# Nanobody side chains at the surface of Jiangella Htaa

A tryptophan set in a helix stands out on one face of the Htaa protein from Jiangella, amid strands and loops that mix acidic and hydrophobic side chains. The binder is a 119-residue nanobody. Every structure here, and every verdict on binding, comes from computation rather than experiment.

Target sequence: MHTFPVIVEEWQFACCGEPFAVGDLVHWRLSLTEDDFSLPEAQVTVDVVSGEPIASEHHGDGALLTVQGGPAAGVTAFGPPRPAGVVVSLTGRFAEDHHELVPESVPLTAGRITRVREALVEYVRRDDALVPDPSTWQLRDVRGFTDRTDGPDEPPLFLVDLQRAEV

Starting nanobody: EVQLVESGGGLVQPGGSLRLSCAASGRISSLDFMSWVRQAPGKGLEWVATILWSKPLMDYVDSVKGRFTISRDNAKKSLYLQMNSLRAEDTAVYYCAKSDYKKPGEFSRGQGTLVTVSS

Predicted starting complex, target first:
Amino acid sequence: MHTFPVIVEEWQFACCGEPFAVGDLVHWRLSLTEDDFSLPEAQVTVDVVSGEPIASEHHGDGALLTVQGGPAAGVTAFGPPRPAGVVVSLTGRFAEDHHELVPESVPLTAGRITRVREALVEYVRRDDALVPDPSTWQLRDVRGFTDRTDGPDEPPLFLVDLQRAEV
Amino acid sequence: EVQLVESGGGLVQPGGSLRLSCAASGRISSLDFMSWVRQAPGKGLEWVATILWSKPLMDYVDSVKGRFTISRDNAKKSLYLQMNSLRAEDTAVYYCAKSDYKKPGEFSRGQGTLVTVSS
Repeated sequence: MHTFPVIVEEWQFACCGEPFAVGDLVHWRLSLTEDDFSLPEAQVTVDVVSGEPIASEHHGDGALLTVQGGPAAGVTAFGPPRPAGVVVSLTGRFAEDHHELVPESVPLTAGRITRVREALVEYVRRDDALVPDPSTWQLRDVRGFTDRTDGPDEPPLFLVDLQRAEV
Repeated sequence: EVQLVESGGGLVQPGGSLRLSCAASGRISSLDFMSWVRQAPGKGLEWVATILWSKPLMDYVDSVKGRFTISRDNAKKSLYLQMNSLRAEDTAVYYCAKSDYKKPGEFSRGQGTLVTVSS
């Protein structure tokens, strides 16, 4: 089974996303970034080939990355630029975007949702600010995202396992 | 690297209202937080309000609770401060700030926008 984890940020769907659940076929535009949130279950290590850099104030610096092997082979994502045409290893995480933070030139990834987990974290006060405490991440299996109010008790992230459209 | 630009400051009478805006360009991590800080004439920086980028979890300094509201629009990379029931003591240059969740005592900020509350 060719499955890979994708982070879905709650705010992406609170305003204007379609509900999703285990078994659904989705078409998502993805980023791949090196910020792992200190959440090992979201982390992937993949070999990628980079297209030419895309420099834009709206999207930030990046390039189209194509995964070359492993669980996410063939997946396209917007991520840190690398020398064009060279296979390099990248450790990071995939995330869904539907608010044009990832350029439209990045192809959609079609996949079937095989698992959805809520990722919950405790917040602590440090230097007069509330910040997440990464040592407190807890994952809880759920059927999917339903209409939820945007509130302090809602998970900031969902971890979604996608099966690519293969086999 | 993020760039921050504040706007919406001006001259207003006591009891009046203003809405400050901050436009960000560049990357903001889902677990980063955004703040408003202010500097009154002859004083140091004072933290005013904070909101987590990915989630509407807010905190305020006591002197503005019930009068100021922080909000954000993640898709527009924008931060706002609605200021109601303004007082002379609110006179300051207001700065938008972004803090890395791993280093909450350090922040990037813009050039600021001046708010003057005067009769």

Numbering runs sequentially along each chain, with no antibody scheme. Each trial is compared with the baseline, the best design so far. At first that is the starting nanobody, which cannot be placed reliably on the target.

## Trial 1: R27→L

Replacing R27 in the binder's CDR1 with leucine leaves predicted affinity about level. Neither version settles into a credible pose, so there are no contacts to compare. Trading this positive charge for an aliphatic side chain is apparently not enough, and the baseline stays.

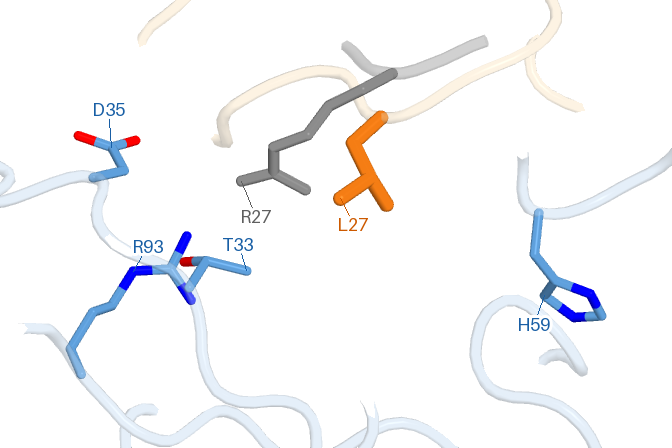
R27→L is shown with the old side chain in gray, the new one in orange, and target T33, D35, H59 and R93 in blue. Each close-up shows one of several predicted models, with close polar atoms joined by dashes; the discussion ignores those that don't recur across predictions.

## Trial 2: R27→Y and S30→Y

Together, R27→Y and S30→Y in CDR1 bring a large predicted gain. A defined pose appears where there was none. Binder Y27 lies against target T33 and D35 and hydrogen-bonds to D35 and R93, while binder Y30 nestles among target E9, W11, F37 and L157.

Tyrosine offers a broad ring and a polar tip, which plausibly suits such a mixed surface, though this trial cannot divide the credit. Both replacements enter the baseline.

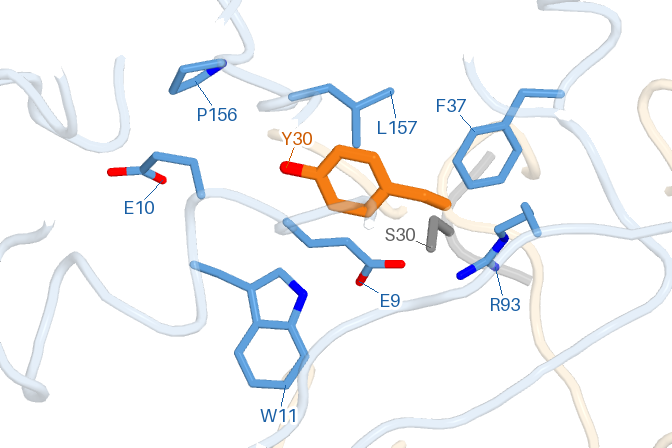
S30→Y is shown among target E9, W11, F37 and L157.

## Trial 3: S54→W and L57→W

With S54→W and L57→W in CDR2, the modelled interface deteriorates sharply. In the baseline, binder S54 only grazes target Y123 and P155, and binder L57 rests on target L130. With the tryptophans, no dependable pose remains. The indoles may be too bulky here, but either could be responsible, and neither is kept.

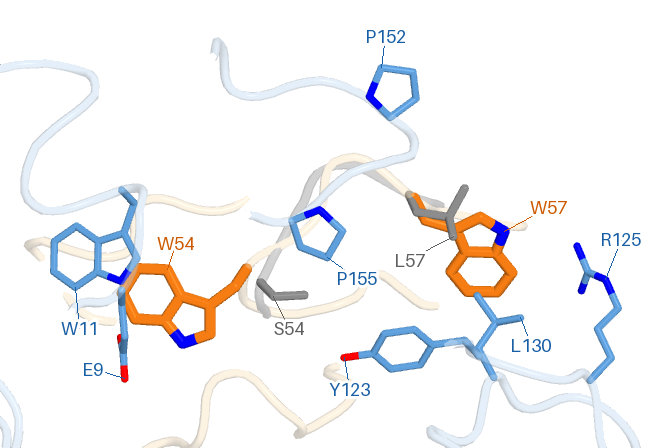
S54→W and L57→W are laid onto the earlier design's pose, near target Y123, L130 and P155.

## Trial 4: P56→N

P56→N in CDR2 produces a large predicted loss. Neither residue holds a lasting contact with the target. Elsewhere, binder F33 and L57 pick up target Y123, while F33 leaves target A129 and binder Y101 stops packing against target F37.

These small rearrangements do not explain so large a loss. Proline restricts the backbone and may help shape the loop, and it stays.

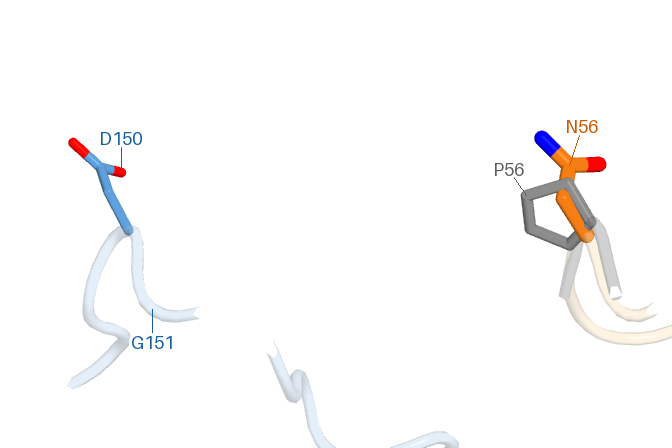
P56→N is shown near target D150 and G151.

## Trial 5: G26→D

Predicted affinity falls steeply with G26→D in CDR1. Binder G26 makes a main-chain hydrogen bond to the backbone of target H58, whereas the aspartate variant has no trustworthy pose. That close approach may need glycine's small size or flexibility, and an added negative charge could be unwelcome near an acidic site.

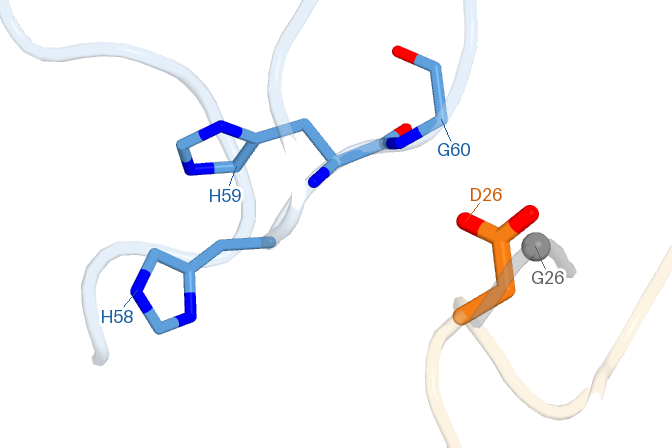
G26→D is shown beside target H58, H59 and G60.

## Trial 6: G26→R

G26→R also gives a predicted loss, though a smaller one. The arginine leans on target G60 in place of the backbone bond to H58. Next door, binder Y27 gains a hydrogen bond to target E9 but loses its hold on T33 and D35.

Since both charges fare worse than glycine, the likely common problem is a side chain disturbing this stretch of CDR1. G26 remains.

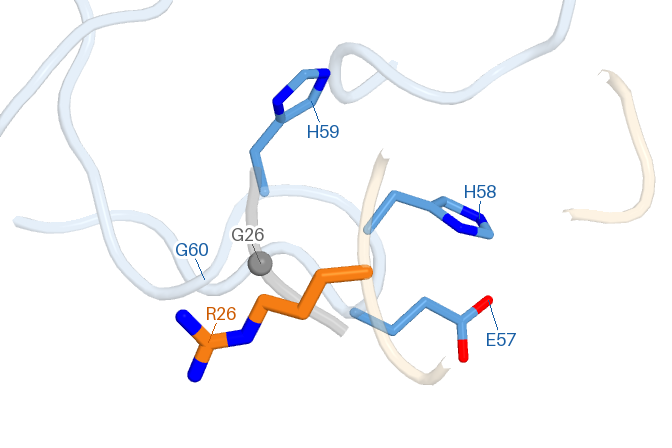
G26→R is shown along target E57, H58, H59 and G60.

## Trial 7: Y27→L and Y30→G

Pairing Y27→L with Y30→G makes the modelled interface deteriorate badly. The pose shifts, taking binder residue 27 from target T33, D35 and R93 over to F78 and L101. Binder G30 offers only a backbone hydrogen bond to target E9 where the ring had packed.

Binder S29 and Y101 lose their hydrogen bonds to target D35, and binder D100 comes close to that like charge. New contacts, including binder W53 against target W11, evidently do not compensate. The tyrosines, as a pair, seem to hold the binder in register, and they are retained.

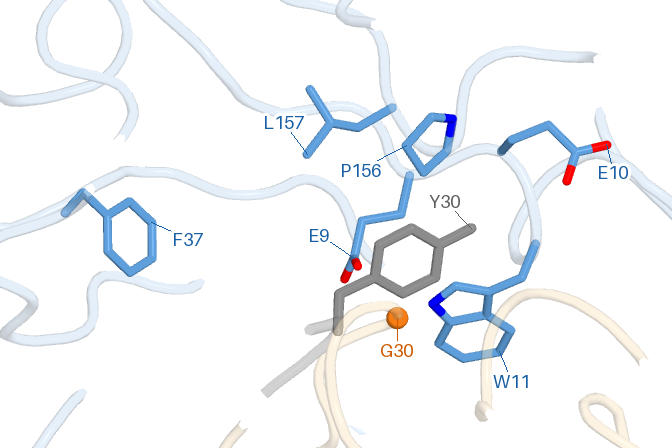
Y30→G is shown with target E9, W11, F37 and L157.

## Trial 8: S29→A

On replacing S29 in CDR1 with alanine, predicted affinity falls. The serine hydrogen-bonds to target D35, which alanine merely brushes. Binder Y101 also loses its packing on D35, although binder L57 reaches target P152. A small hydroxyl is a good partner for a carboxylate, and its removal is the simplest explanation. S29 stays.

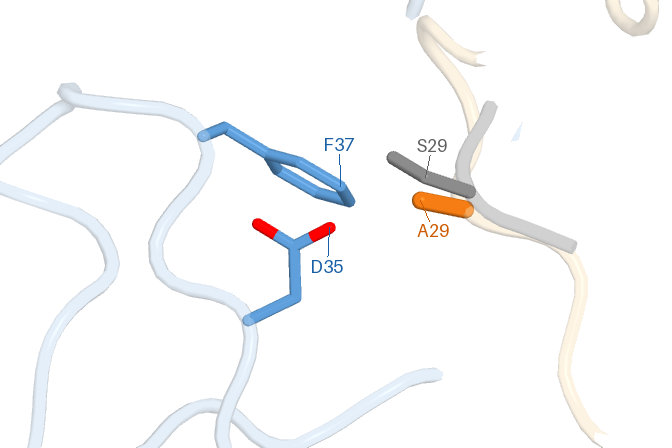
S29→A is shown next to target D35 and F37.

## Trial 9: K55→G

After K55→G in CDR2, predicted affinity is essentially unchanged. The lysine lies against target P155, while glycine only skims E154 and P155. Meanwhile binder Y30 gains a hydrogen bond to the target P155 backbone, and binder F33 and L57 meet target Y123, with F33 leaving target A129. These changes may roughly cancel, and the baseline keeps K55.

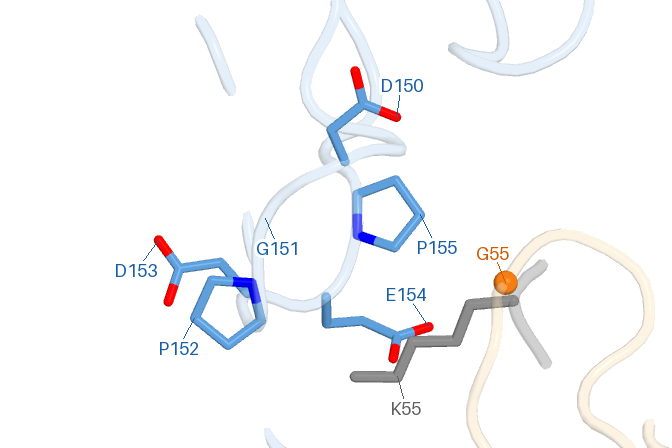
K55→G is shown by the target stretch from D150 to P155.

## Trial 10: Y27→F

The replacement Y27→F causes a large predicted loss. Tyrosine packs against target T33 and D35 and hydrogen-bonds to D35 and R93, but with phenylalanine the binder can no longer be placed with confidence. Only the hydroxyl is missing. It can both donate to a carboxylate and accept from an arginine, which suggests that this position depends on polar bonding as well as a ring. Y27 is kept.

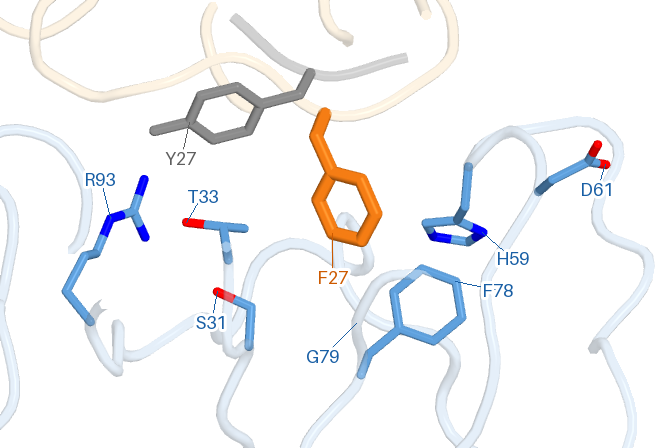
Y27→F is shown with target T33, H59, F78 and R93.

## Trial 11: L52→V

With L52→V in CDR2, the modelled interface improves. Valine touches target Y123 and L130 just as leucine does, so the visible differences lie nearby. Binder T50 now packs against target L130 and hydrogen-bonds to the D128 backbone, and binder K55 reaches target Y123. Binder Y101 gives up its packing on target F37.

The shorter side chain probably lets CDR2 sit closer to the target strands while preserving hydrophobic contact. V52 joins the baseline.

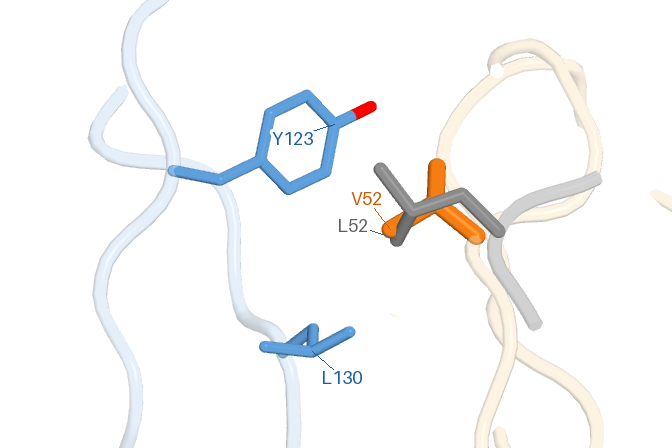
L52→V is shown against target Y123 and L130.

## Trial 12: S99→R

Predicted affinity rises with S99→R in CDR3. Serine has no persistent partner, whereas arginine forms a salt bridge with target D128. Binder F33 also gains packing on target L130 and V131, and the backbone of binder M58 hydrogen-bonds to target R125.

Arginine seems to supply both the reach and the charge for this acidic loop residue. R99 is carried forward.

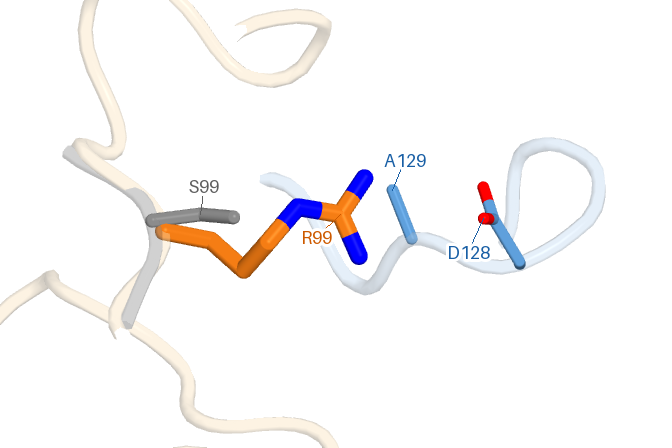
S99→R is shown with target D128 and A129.

## Trial 13: S54→F and K55→F

Combining S54→F and K55→F leads to a heavy predicted loss. In the baseline, binder S54 lightly touches target Y123 and P155, while binder K55 packs against both and hydrogen-bonds to the target V121 backbone. The variant has no reliable pose.

Removing the lysine side chain was tolerated on an earlier baseline, so crowding seems a likelier cause than lost lysine contacts, though the replacements are not separated. Both are dropped.

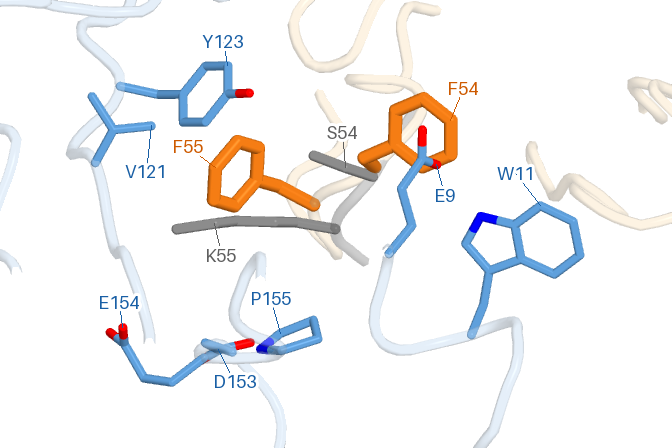
S54→F and K55→F are laid onto the earlier design's pose, near target V121, Y123 and P155.

## Trial 14: Y30→R and R99→E

When Y30→R accompanies R99→E, predicted affinity falls a long way. Binder Y30 had packed on target E9, F37 and L157 and bonded to the backbone of P155 and L157, and binder R99 had paired with target D128. No convincing pose survives.

Glutamate would be expected to repel D128, and arginine may substitute poorly for a packed ring. Either could dominate, and the baseline stands.

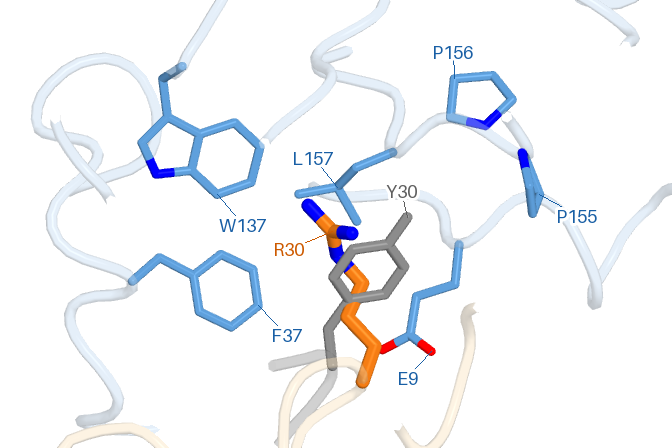
Y30→R is laid onto the earlier design's pose, among target E9, F37, P155 and L157.

## Trial 15: L31→K and D59→E

Under L31→K in CDR1 and D59→E in CDR2, the modelled interface deteriorates. The binder adopts a different pose. Its L31 had sat among target F37, P132 and W137, but the lysine scarcely reaches target S56, E57 and G60. Binder D59 had formed a salt bridge with target R125, whereas the glutamate lies against target C15 and H99 and hydrogen-bonds to H99.

A charge is probably ill suited to leucine's hydrophobic patch, although the longer acid may contribute too. Neither is adopted.

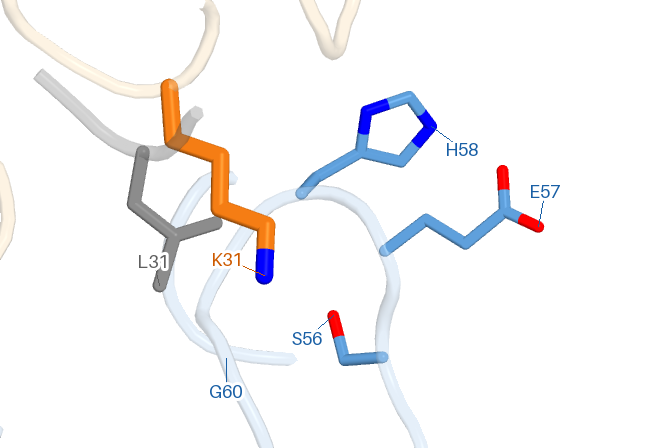
L31→K is shown with the old binder laid onto the new pose, near target S56, E57, H58 and G60.

## Trial 16: Y30→S

Y30→S, which restores the starting residue, gives a predicted loss. Serine hydrogen-bonds to target E9 and W11 but lacks the tyrosine's contacts with F37, P155 and L157. Binder Y27 turns to target E9, losing its packing on T33 and its bond to D35. Binder G26 loses its bond to target H58, while binder L31 picks up target P156.

This isolates a contribution from Y30, whose ring appears to steady the rest of CDR1. The tyrosine stays.

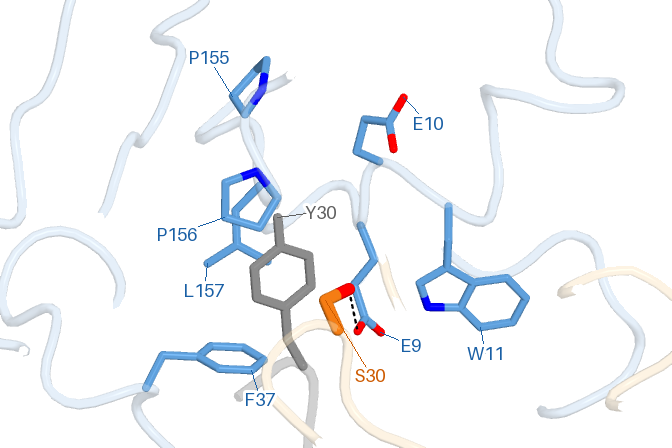
Y30→S is shown with target E9, W11, F37, P155 and L157.

## The best design and what the target wants

The best design is that of trial 12, carrying R27→Y, S30→Y, L52→V and S99→R. It shows a large predicted gain over the start, and its interface is modelled with confidence.

Final sequence: EVQLVESGGGLVQPGGSLRLSCAASGYISYLDFMSWVRQAPGKGLEWVATIVWSKPLMDYVDSVKGRFTISRDNAKKSLYLQMNSLRAEDTAVYYCAKRDYKKPGEFSRGQGTLVTVSS

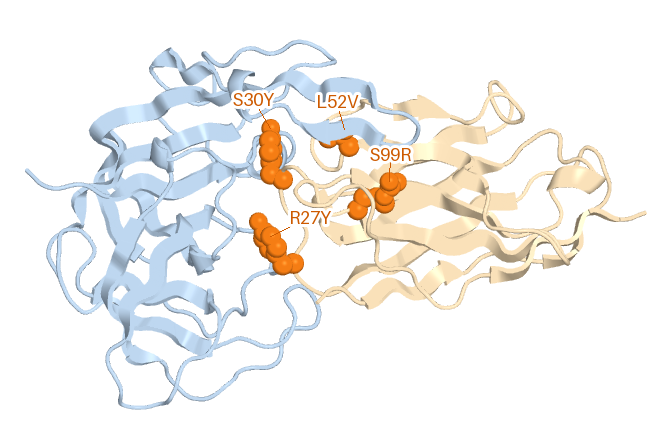
The whole final complex is shown with the target in pale blue, the binder in pale orange, and the side chains that differ from the start as orange spheres.

In the binder's CDR1, the predictions favor glycine at 26 against the target H58 backbone, tyrosine at 27 linking target D35 and R93, and a small hydroxyl at 29 for D35. They also favor tyrosine at 30 against target E9, F37 and L157. A hydrophobic residue at 31 appears to suit target F37, P132 and W137, though that position is never varied alone.

Further along the binder, they favor compact valine at 52 against target Y123 and L130, proline at 56, and arginine at 99 opposite target D128. Binder D59 pairs with target R125, and binder F33 and Y101 add packing, but their individual worth is untested.

The predictions disfavor charged side chains at binder position 26, loss of the hydroxyl at 27 or 29, and paired bulky aromatics at 54 and 55 or at 54 and 57. Overall, they point to tyrosines in CDR1, modest bulk in CDR2, and a long, positive side chain in CDR3.